# Reading the interface of a helical minibinder for a DUF1905 protein

The starting design is an 81-residue, four-helix minibinder directed at a DUF1905 domain-containing protein from Cytophagales.

Target sequence: MITFTSTLQKFQKKGEKSGWTYIEISAANANKLKPGTKVSFRVRGTLDGHKIEKTSILPMGEGQFILPFNASMRKGTGKTVGEKVKVSLELDERKLQLSADLIACLEDEPAALKFFKSLPPSHQQYFSKWIDGAKTIETKTKRITVTVMACAKQMGYGEMMRAYRDGVIQ

Starting binder: GEDEENKKLIKDLAQDAFFKARYLAKMIKDPKEKKFFKYLADIMLKVDVDDDDSRDNAMDALEALDMMIAADPELSGLLGN

In silico complex, binder last:
Amino acid sequence: MITFTSTLQKFQKKGEKSGWTYIEISAANANKLKPGTKVSFRVRGTLDGHKIEKTSILPMGEGQFILPFNASMRKGTGKTVGEKVKVSLELDERKLQLSADLIACLEDEPAALKFFKSLPPSHQQYFSKWIDGAKTIETKTKRITVTVMACAKQMGYGEMMRAYRDGVIQ
Amino acid sequence: GEDEENKKLIKDLAQDAFFKARYLAKMIKDPKEKKFFKYLADIMLKVDVDDDDSRDNAMDALEALDMMIAADPELSGLLGN
């Protein structure tokens, strides 16, 4: 477990509509987390007491890494660019998991399951995160149903979302 | 509503994809691949989640990036996959 204080940095360039915030992780601290690594890896810990897990940090050159500061972290810490955050991190090598409810429903639809499993793991995670992000059982069930229908039609996540927005899949 | 939840998810995905693409652009030596990753990073950086065309383009770029990473052991190795 490493602990340090970081001032939230912002990455913004001409023409962008959004500014993204990140936490810098020094080469020394990154080496303490996972010695000798030059590629991304996952961590767990806290940001001002807000828990994070299975969170990727990305190399930024010269042994430095960054931790992207997302919407959940902003809500959980109440912090924004220029403010200081107390960071406590350790290596997290636990495997990413998929929604058990999604997998159970896909198993009842062979064509959908076959397509879903043909997707890269990151694409599978798009569907799973959308489903598990639901705040109610009703919404979660709807998202599973739409996902299974989309997979049965061999639609990727982006195509599914467009079809859902446009009323083509319900 | 659901529309706002989806916009937040895509914004977070675009943020992650931007940093990945930027990192790959720095690490990859081949000039054509480097240029392509810079292009993908620019799409993510400029995403406007309130504009359907911009959001759809970003999602397509996101999926393309992940397909490339999955298909190439050098890329997935650089990202710790």
């Amino acid at each position: 477990m490493i602990t340090f204080t970081s001032t939230l940095q912002k990455f913004q360039k001409k023409g962008e509509k959004s500014g993204w915030t990140y936490i810098e992780i020094s080469a020394a601290n990154a080496n303490k987390l996972k010695p000798g690594t030059k590629v991304s890896f996952r961590v767990r810990g806290t940001l001002d007491g807000h828990k994070i897990e299975k969170t990727s940090i990305l190399p930024m050159g010269e042994g430095q890494f960054i931790l992207p500061f997302n919407a959940s972290m902003r809500k959980g810490t109440g912090k924004t660019v220029g403010e200081k955050v107390k960071v406590s991190l350790e290596l997290d090598e636990r495997k990413l998991q998929l929604s058990a409810d999604l997998i159970a429903c896909l198993e009842d639809e062979p064509a959908a399951l076959k397509f879903f499993k043909s997707l890269p793991p990151s694409h599978q995670q798009y569907f799973s995160k959308w489903i598990d992000g639901a705040k109610t059982i009703e919404t979660k069930t709807k998202r599973i149903t739409v996902t299974v229908m989309a997979c049965a039609k061999q639609m990727g996540y982006g195509e599914m979302m467009r079809a859902y927005r446009d009323g083509v899949i319900q | 509503g659901e529309d706002e939840e989806n916009k937040k998810l895509i914004k977070d995905l675009a943020q992650d994809a931007f940093f990945k693409a930027r990192y790959l652009a720095k690490m990859i030596k081949d000039p054509k691949e480097k240029k392509f990753f810079k292009y993908l990073a620019d799409i993510m950086l400029k995403v406007d989640v309130d504009d359907d065309d911009s959001r759809d383009n970003a999602m397509d770029a996101l999926e393309a990036l992940d397909m490339m990473i999955a298909a190439d052991p050098e890329l997935s190795g650089l990202l710790g996959n």

Helix 1 runs across the target, from target R143 and W130 at one end to target F11, W20 and P68 toward the other. Helix 3 lies against the target helices bearing H123, Y126, R162 and R165. Helices 2 and 4 add smaller contacts.

All structures here are models, so every effect on binding is a prediction rather than a measurement. Each variant is built on the best design so far, the template, and compared with it. Residues belong to the binder unless labeled as the target's.

## Helix 3 and the start of helix 1

K26Y+D56E+E63M+L79Q is predicted to be neutral, and the template stays. E56 preserves the salt bridge to target R165. M63 gives up a hydrogen bond to the backbone of target G158 but still touches target H123 and adds target G156. Q79 loses the backbone hydrogen bond to target S40, which G77 takes over, and position 26 remains peripheral. Such compensation may explain the tolerance.

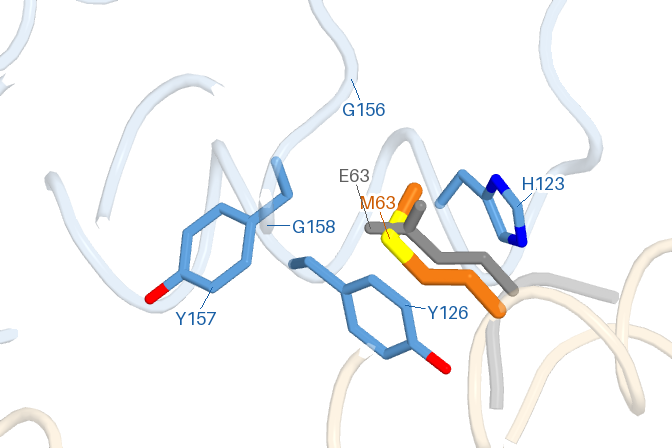
E63M near target H123, G156 and G158, with the old side chain gray, the new one orange and target residues blue. In every panel, a dashed line is a polar contact in that particular model; some don't hold up in repeat predictions, and the text doesn't count them.

E5R+A14G+D60E is inferior by the score and is dropped. The model cannot place this variant reliably, so only the old contacts offer clues. E5 pairs with target R143, which an arginine would likely repel. Glycine removes the methyl group that meets target W20 and tends to destabilize helices, while E60 lengthens the acid paired with target R162.

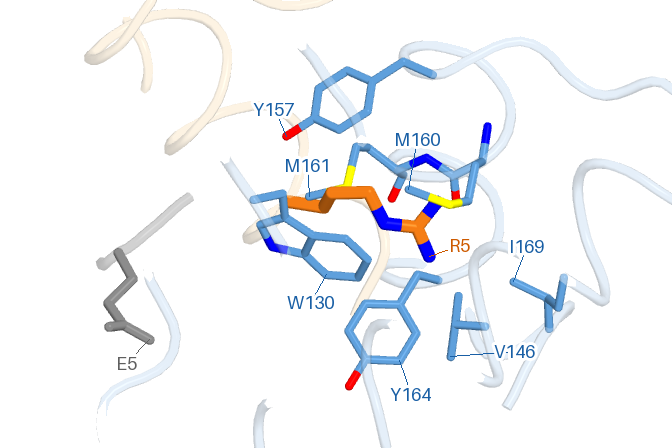
E5R, with the variant laid onto the template's pose, near target W130, M161 and Y164.

The calculation strongly favors N6D+M44L+M68S, which becomes the template. N6 only touches target M161. D6 keeps that contact, forms a salt bridge with target R143 and hydrogen-bonds to target W130, while E5 now pairs with target K135. L44 gains a backbone hydrogen bond to target W20, and position 68 stays out of contact. An acid that serves both an arginine and an indole NH is an appealing explanation, although its share is not isolated.

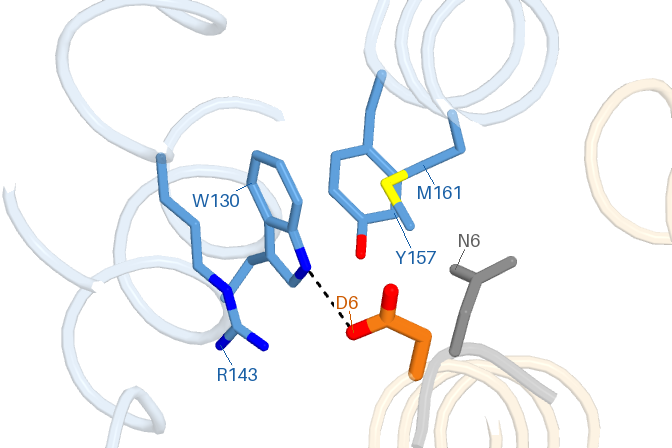
N6D among target W130, R143, Y157 and M161.

## The aromatic patch around target W20

E5H+K26L+L45S is predicted to be strongly deleterious and is discarded. H5 trades the salt bridge to target K135 for contact with target G133, and L26 loses a hydrogen bond to the backbone of target M60. L45 nestles among target F11, K13, G19 and W20, whereas the small, polar S45 engages only target E16. Lost hydrophobic burial and lost charge pairing may both contribute.

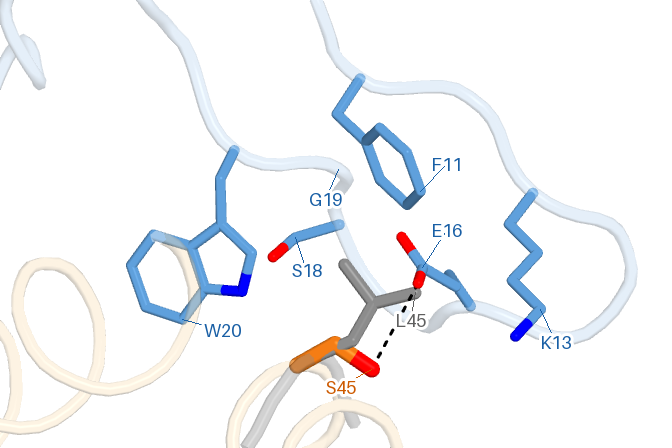
L45S beside target F11, K13, E16 and W20.

Q15I+R22Y+Y23F+K46Y is disfavored by the calculation, leaving the template unchanged. Q15 rests against target W20 and P68 while hydrogen-bonding to the backbone of target T21 and F69. Isoleucine retains the packing but has no amide to make those bonds. F23 loses target M60, Y22 picks it up, and Y46 reaches target K13 and E16. The added nonpolar contact apparently fails to offset the losses.

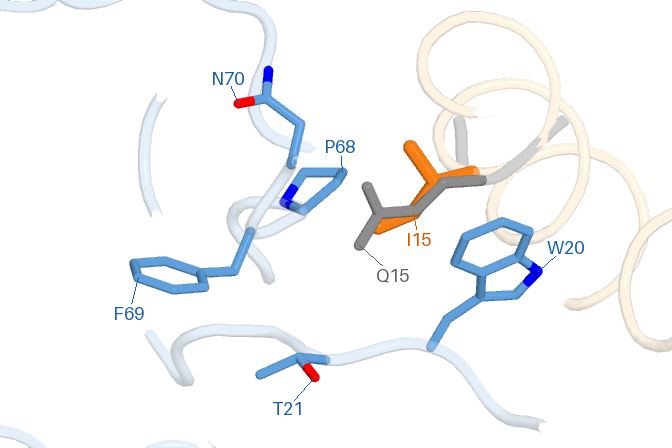
Q15I beside target W20, T21, P68 and F69.

## The polar contacts and the helix 4 edge

By the score, E5Q+Y23N+D56N+D66K is far inferior, and it is rejected. No dependable binding arrangement emerges. In the template, E5 and D56 pair with target K135 and R165, Y23 covers target P59 and M60, and D66 hydrogen-bonds to target S122, H123 and Y126. The variant removes an aromatic ring and several acids together, so the cause cannot be localized.

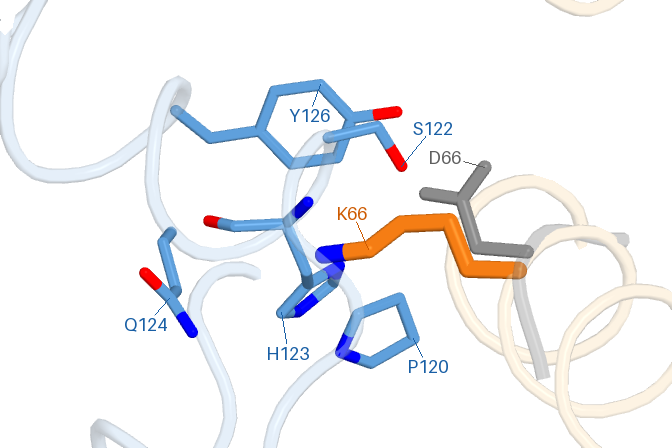
D66K, with the variant laid onto the template's pose, near target S122, H123 and Y126.

L13V+L79F is predicted to be deleterious and is not kept. The shorter V13 still meets target Y126, and F79 still meets target P59. Backbone bonding to target S40 shifts from position 79 to L78, and D66 loses its hydrogen bond to target S122. These modest changes do not clearly explain the result.

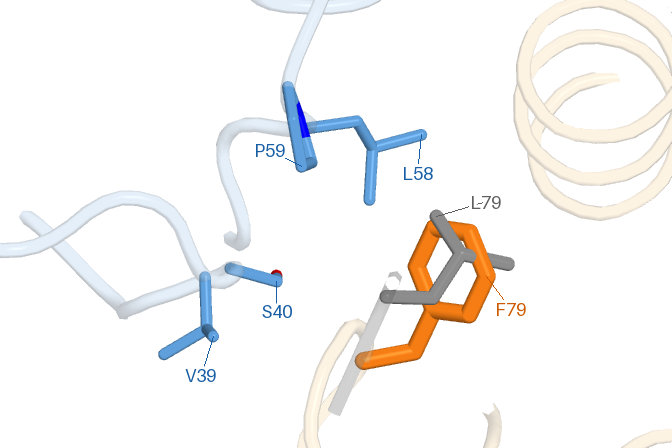
L79F near target S40, L58 and P59.

## The middle of helix 1

K8E+A14L is superior by the score and is adopted as the template. K8 has no stable partner, whereas E8 contacts target A71 and forms a salt bridge with target K75. A14 only grazes target W20, but leucine is long enough to lie against the ring. Nearby, D12 gains contacts with target N70 and A71. Charge complementarity and fuller hydrophobic packing are both plausible contributors.

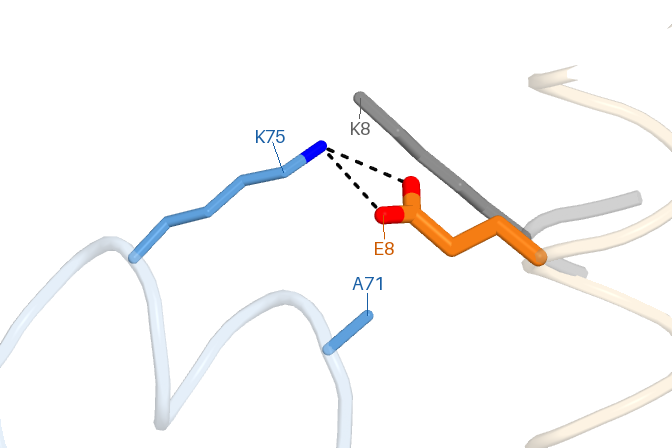
K8E beside target A71 and K75.

The calculation strongly disfavors L14F+F19Y+K26R+D60N, so the template stands. F14 still touches target W20, and R26 keeps the bond to the backbone of target M60. Y19 even adds a hydrogen bond to the backbone of target W20. N60, however, loses the salt bridge to target R162, and D52 loses its own to target R165. Weaker charge pairing, or larger rings crowding the patch, could outweigh the new bond.

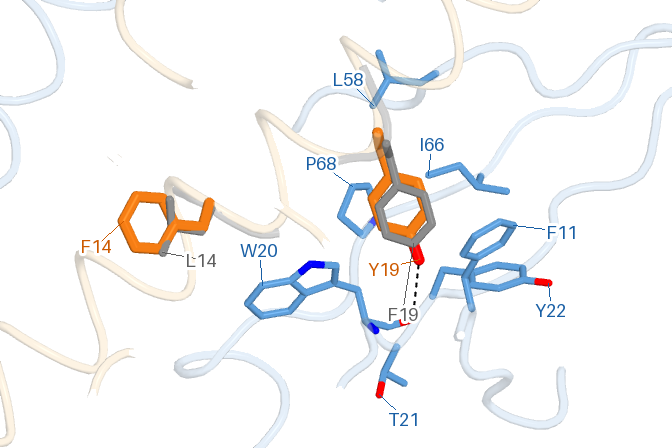
F19Y and L14F among target F11, W20, Y22, I66 and P68.

## The chain ends and the positions away from the target

E2G+V47F+L79R+G80N is predicted to be markedly deleterious and is set aside. Glycine gives up the salt bridge from E2 to target R143 and its hydrogen bond to target Y164. R79 loses target P59 and the backbone pairing with target S40. F47 stays against target W20, and N80 reaches target S122. Loosening both ends of the chain may account for the decline.

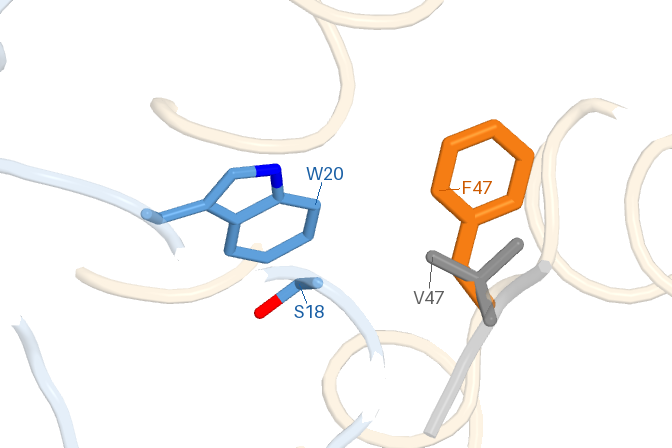
V47F beside target S18 and W20.

F36M+K38E+N57K+L75V is favored by the calculation and takes over as the template. None of these positions holds a persistent contact with the target, before or after. The backbone hydrogen bond to target S18 passes from L45 to V47. The contacts do not explain the gain, which might come from the binder's own packing or surface charge.

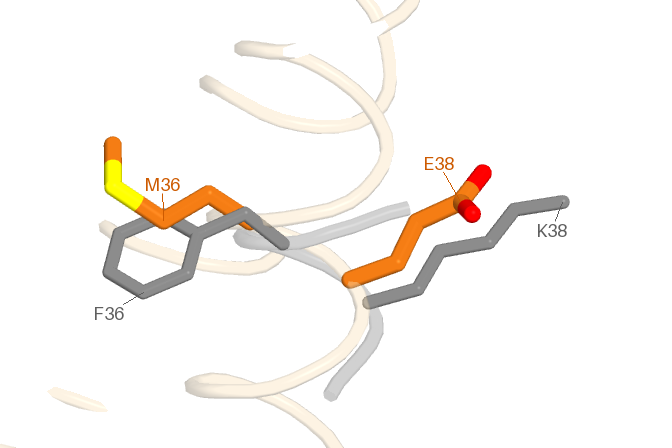
F36M and K38E, with no target residue close enough to be drawn.

## The hydrogen-bond networks at positions 15 and 66

L14M+Q15M+F18K is far inferior by the score and is abandoned. M14 leaves target W20, and K18 loses the contacts that F18 makes with target F11 and W20. M15 touches only target N70, without the hydrogen bonds of glutamine. E8 also parts from target K75. Flexible chains seem to be poor substitutes for the fitted groups around the target's tryptophan.

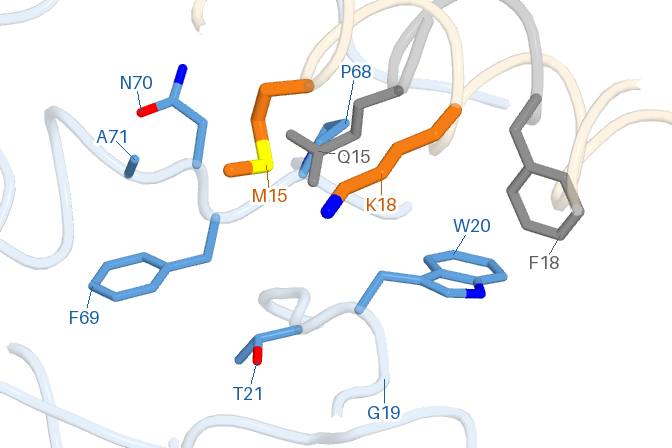
Q15M and F18K near target W20, T21, P68 and N70.

L14T+Q15I+V47M+D66K is strongly disfavored by the calculation and is not carried forward. T14 still touches target W20, but M47 does not. I15 again lacks the bonds to the backbone of target T21 and F69. K66 lies against target S122 and Y126 without the hydrogen bonds of aspartate. Staying in contact appears insufficient when the polar chemistry no longer matches.

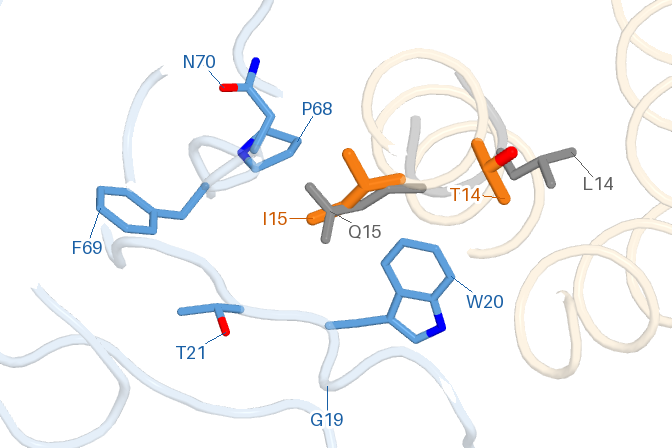
Q15I and L14T near target W20, T21, P68 and F69.

A strongly deleterious effect is predicted for E2D+D52R+D66M, and the template is retained. D2, one methylene shorter than glutamate, loses target R143 and Y164. R52 replaces a salt bridge to target R165 with a pairing of like charges. M66 touches target H123 and Y126 but forms no hydrogen bonds with them. Each mutation removes a polar interaction, so any could contribute.

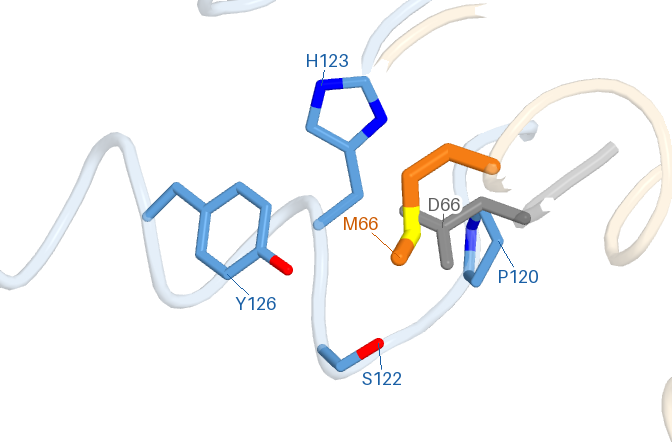
D66M among target S122, H123 and Y126.

Q15S+M59Q+L62M+E63Y is inferior by the score and is passed over. S15 touches target W20 but seems too short to bond to the backbone of target T21 and F69. Q59 loses target Y157, while M62 and Y63 keep contact with target Y126 and H123, respectively. The decline is consistent with a need for both the reach and the amide of Q15.

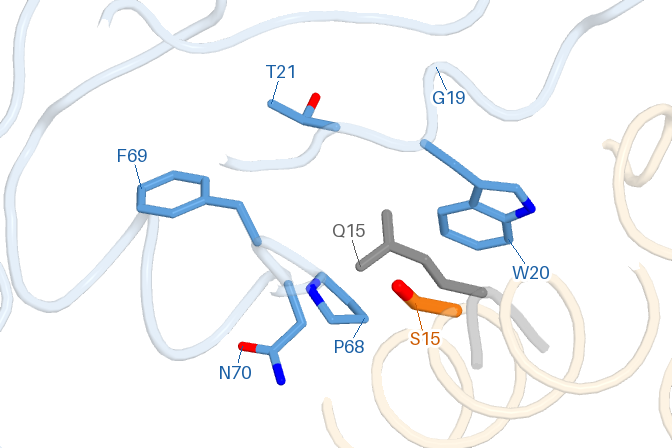
Q15S near target W20, T21, P68 and F69.

## The rim of the interface

The calculation is essentially indifferent to K26A+D56N, so the template remains. A26 loses the hydrogen bond to the backbone of target M60. N56 still touches target R162 but loses the salt bridge to target R165. These interactions therefore look dispensable, and D56N is a less likely culprit in the earlier variant that carries it.

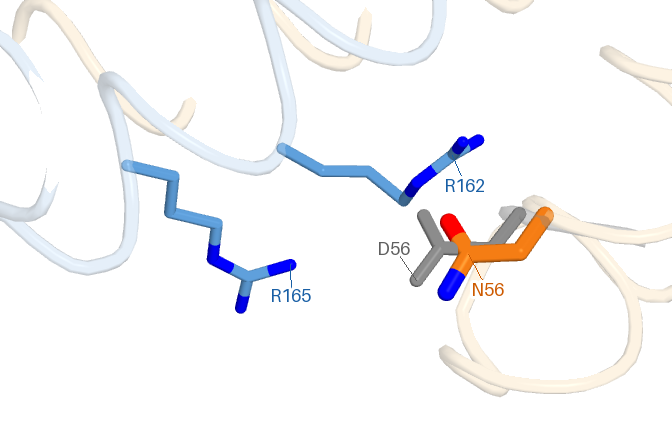
D56N beside target R162 and R165.

D16M+L79W is disfavored by the calculation and is not adopted. M16 settles against target L58 and P68, which D16 only skims. W79 keeps the backbone bond to target S40 but trades target P59 for target L58, and K20 loses its contact with target L58. The larger side chains may displace existing contacts as they add their own.

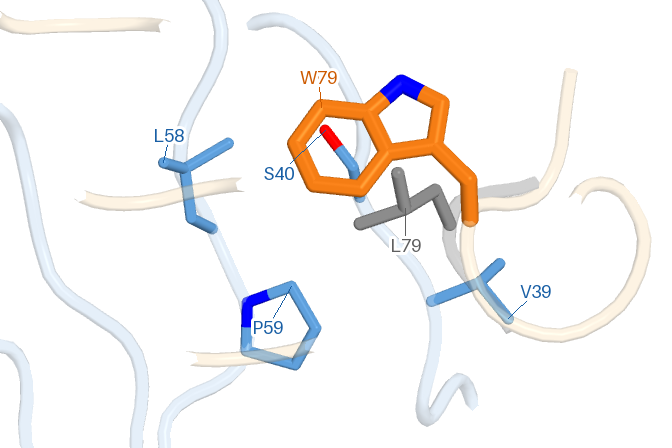
L79W near target S40, L58 and P59.

E2D+D16N is predicted to be deleterious, and the template holds. Position 16 remains at the margin of target L58 and P68. D2 keeps its charge but loses the salt bridge to target R143 and the hydrogen bond to target Y164, although E5 picks up the arginine. As in the other E2D variant, the shorter acid appears to lack the necessary reach.

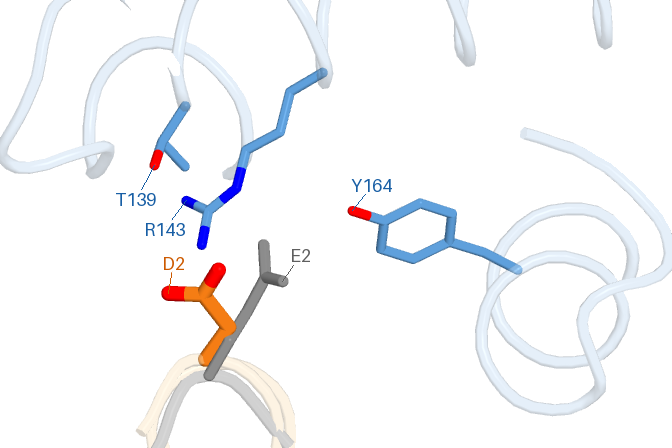
E2D near target T139, R143 and Y164.

## What this target wants from a binder

The best design carries N6D+K8E+A14L+F36M+K38E+M44L+N57K+M68S+L75V. It is far superior to the start by the score, and its interface is modeled with confidence.

Final binder: GEDEEDKELIKDLLQDAFFKARYLAKMIKDPKEKKMFEYLADILLKVDVDDDDSRDKAMDALEALDMSIAADPEVSGLLGN

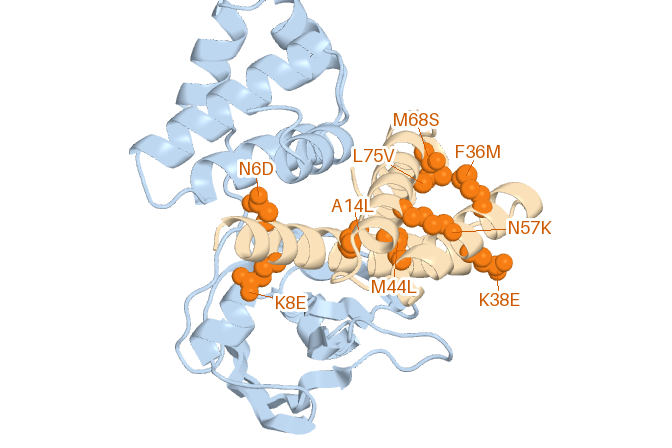
The final complex, with the target pale blue, the binder pale orange and side chains that differ from the start as orange spheres.

Every variant combines mutations, so preferences at single positions are inferences. The predictions favor a fitted hydrophobic surface over target F11, W20 and Y22, supplied by L14, F18, F19, L45 and V47. Within it they favor glutamine at 15, whose amide reaches the target backbone. L13 rests against target Y126, and Y23 against target P59 and M60.

Around this surface, the predictions favor acids: E2 and D6 at target R143, E5 at target K135, E8 at target K75, and D52 and D60 at target R165 and R162. They also favor aspartate at 66, bonding to target S122, H123 and Y126. Positions 26 and 56 look more permissive, and changes away from the interface can help.

The calculations argue against replacing Q15 or D66, shortening E2, placing positive charge opposite the target's arginines, shrinking L45, and adding bulky rings at 79. Overall, they favor side chains with the right length and chemistry for their partners over those that merely add contact.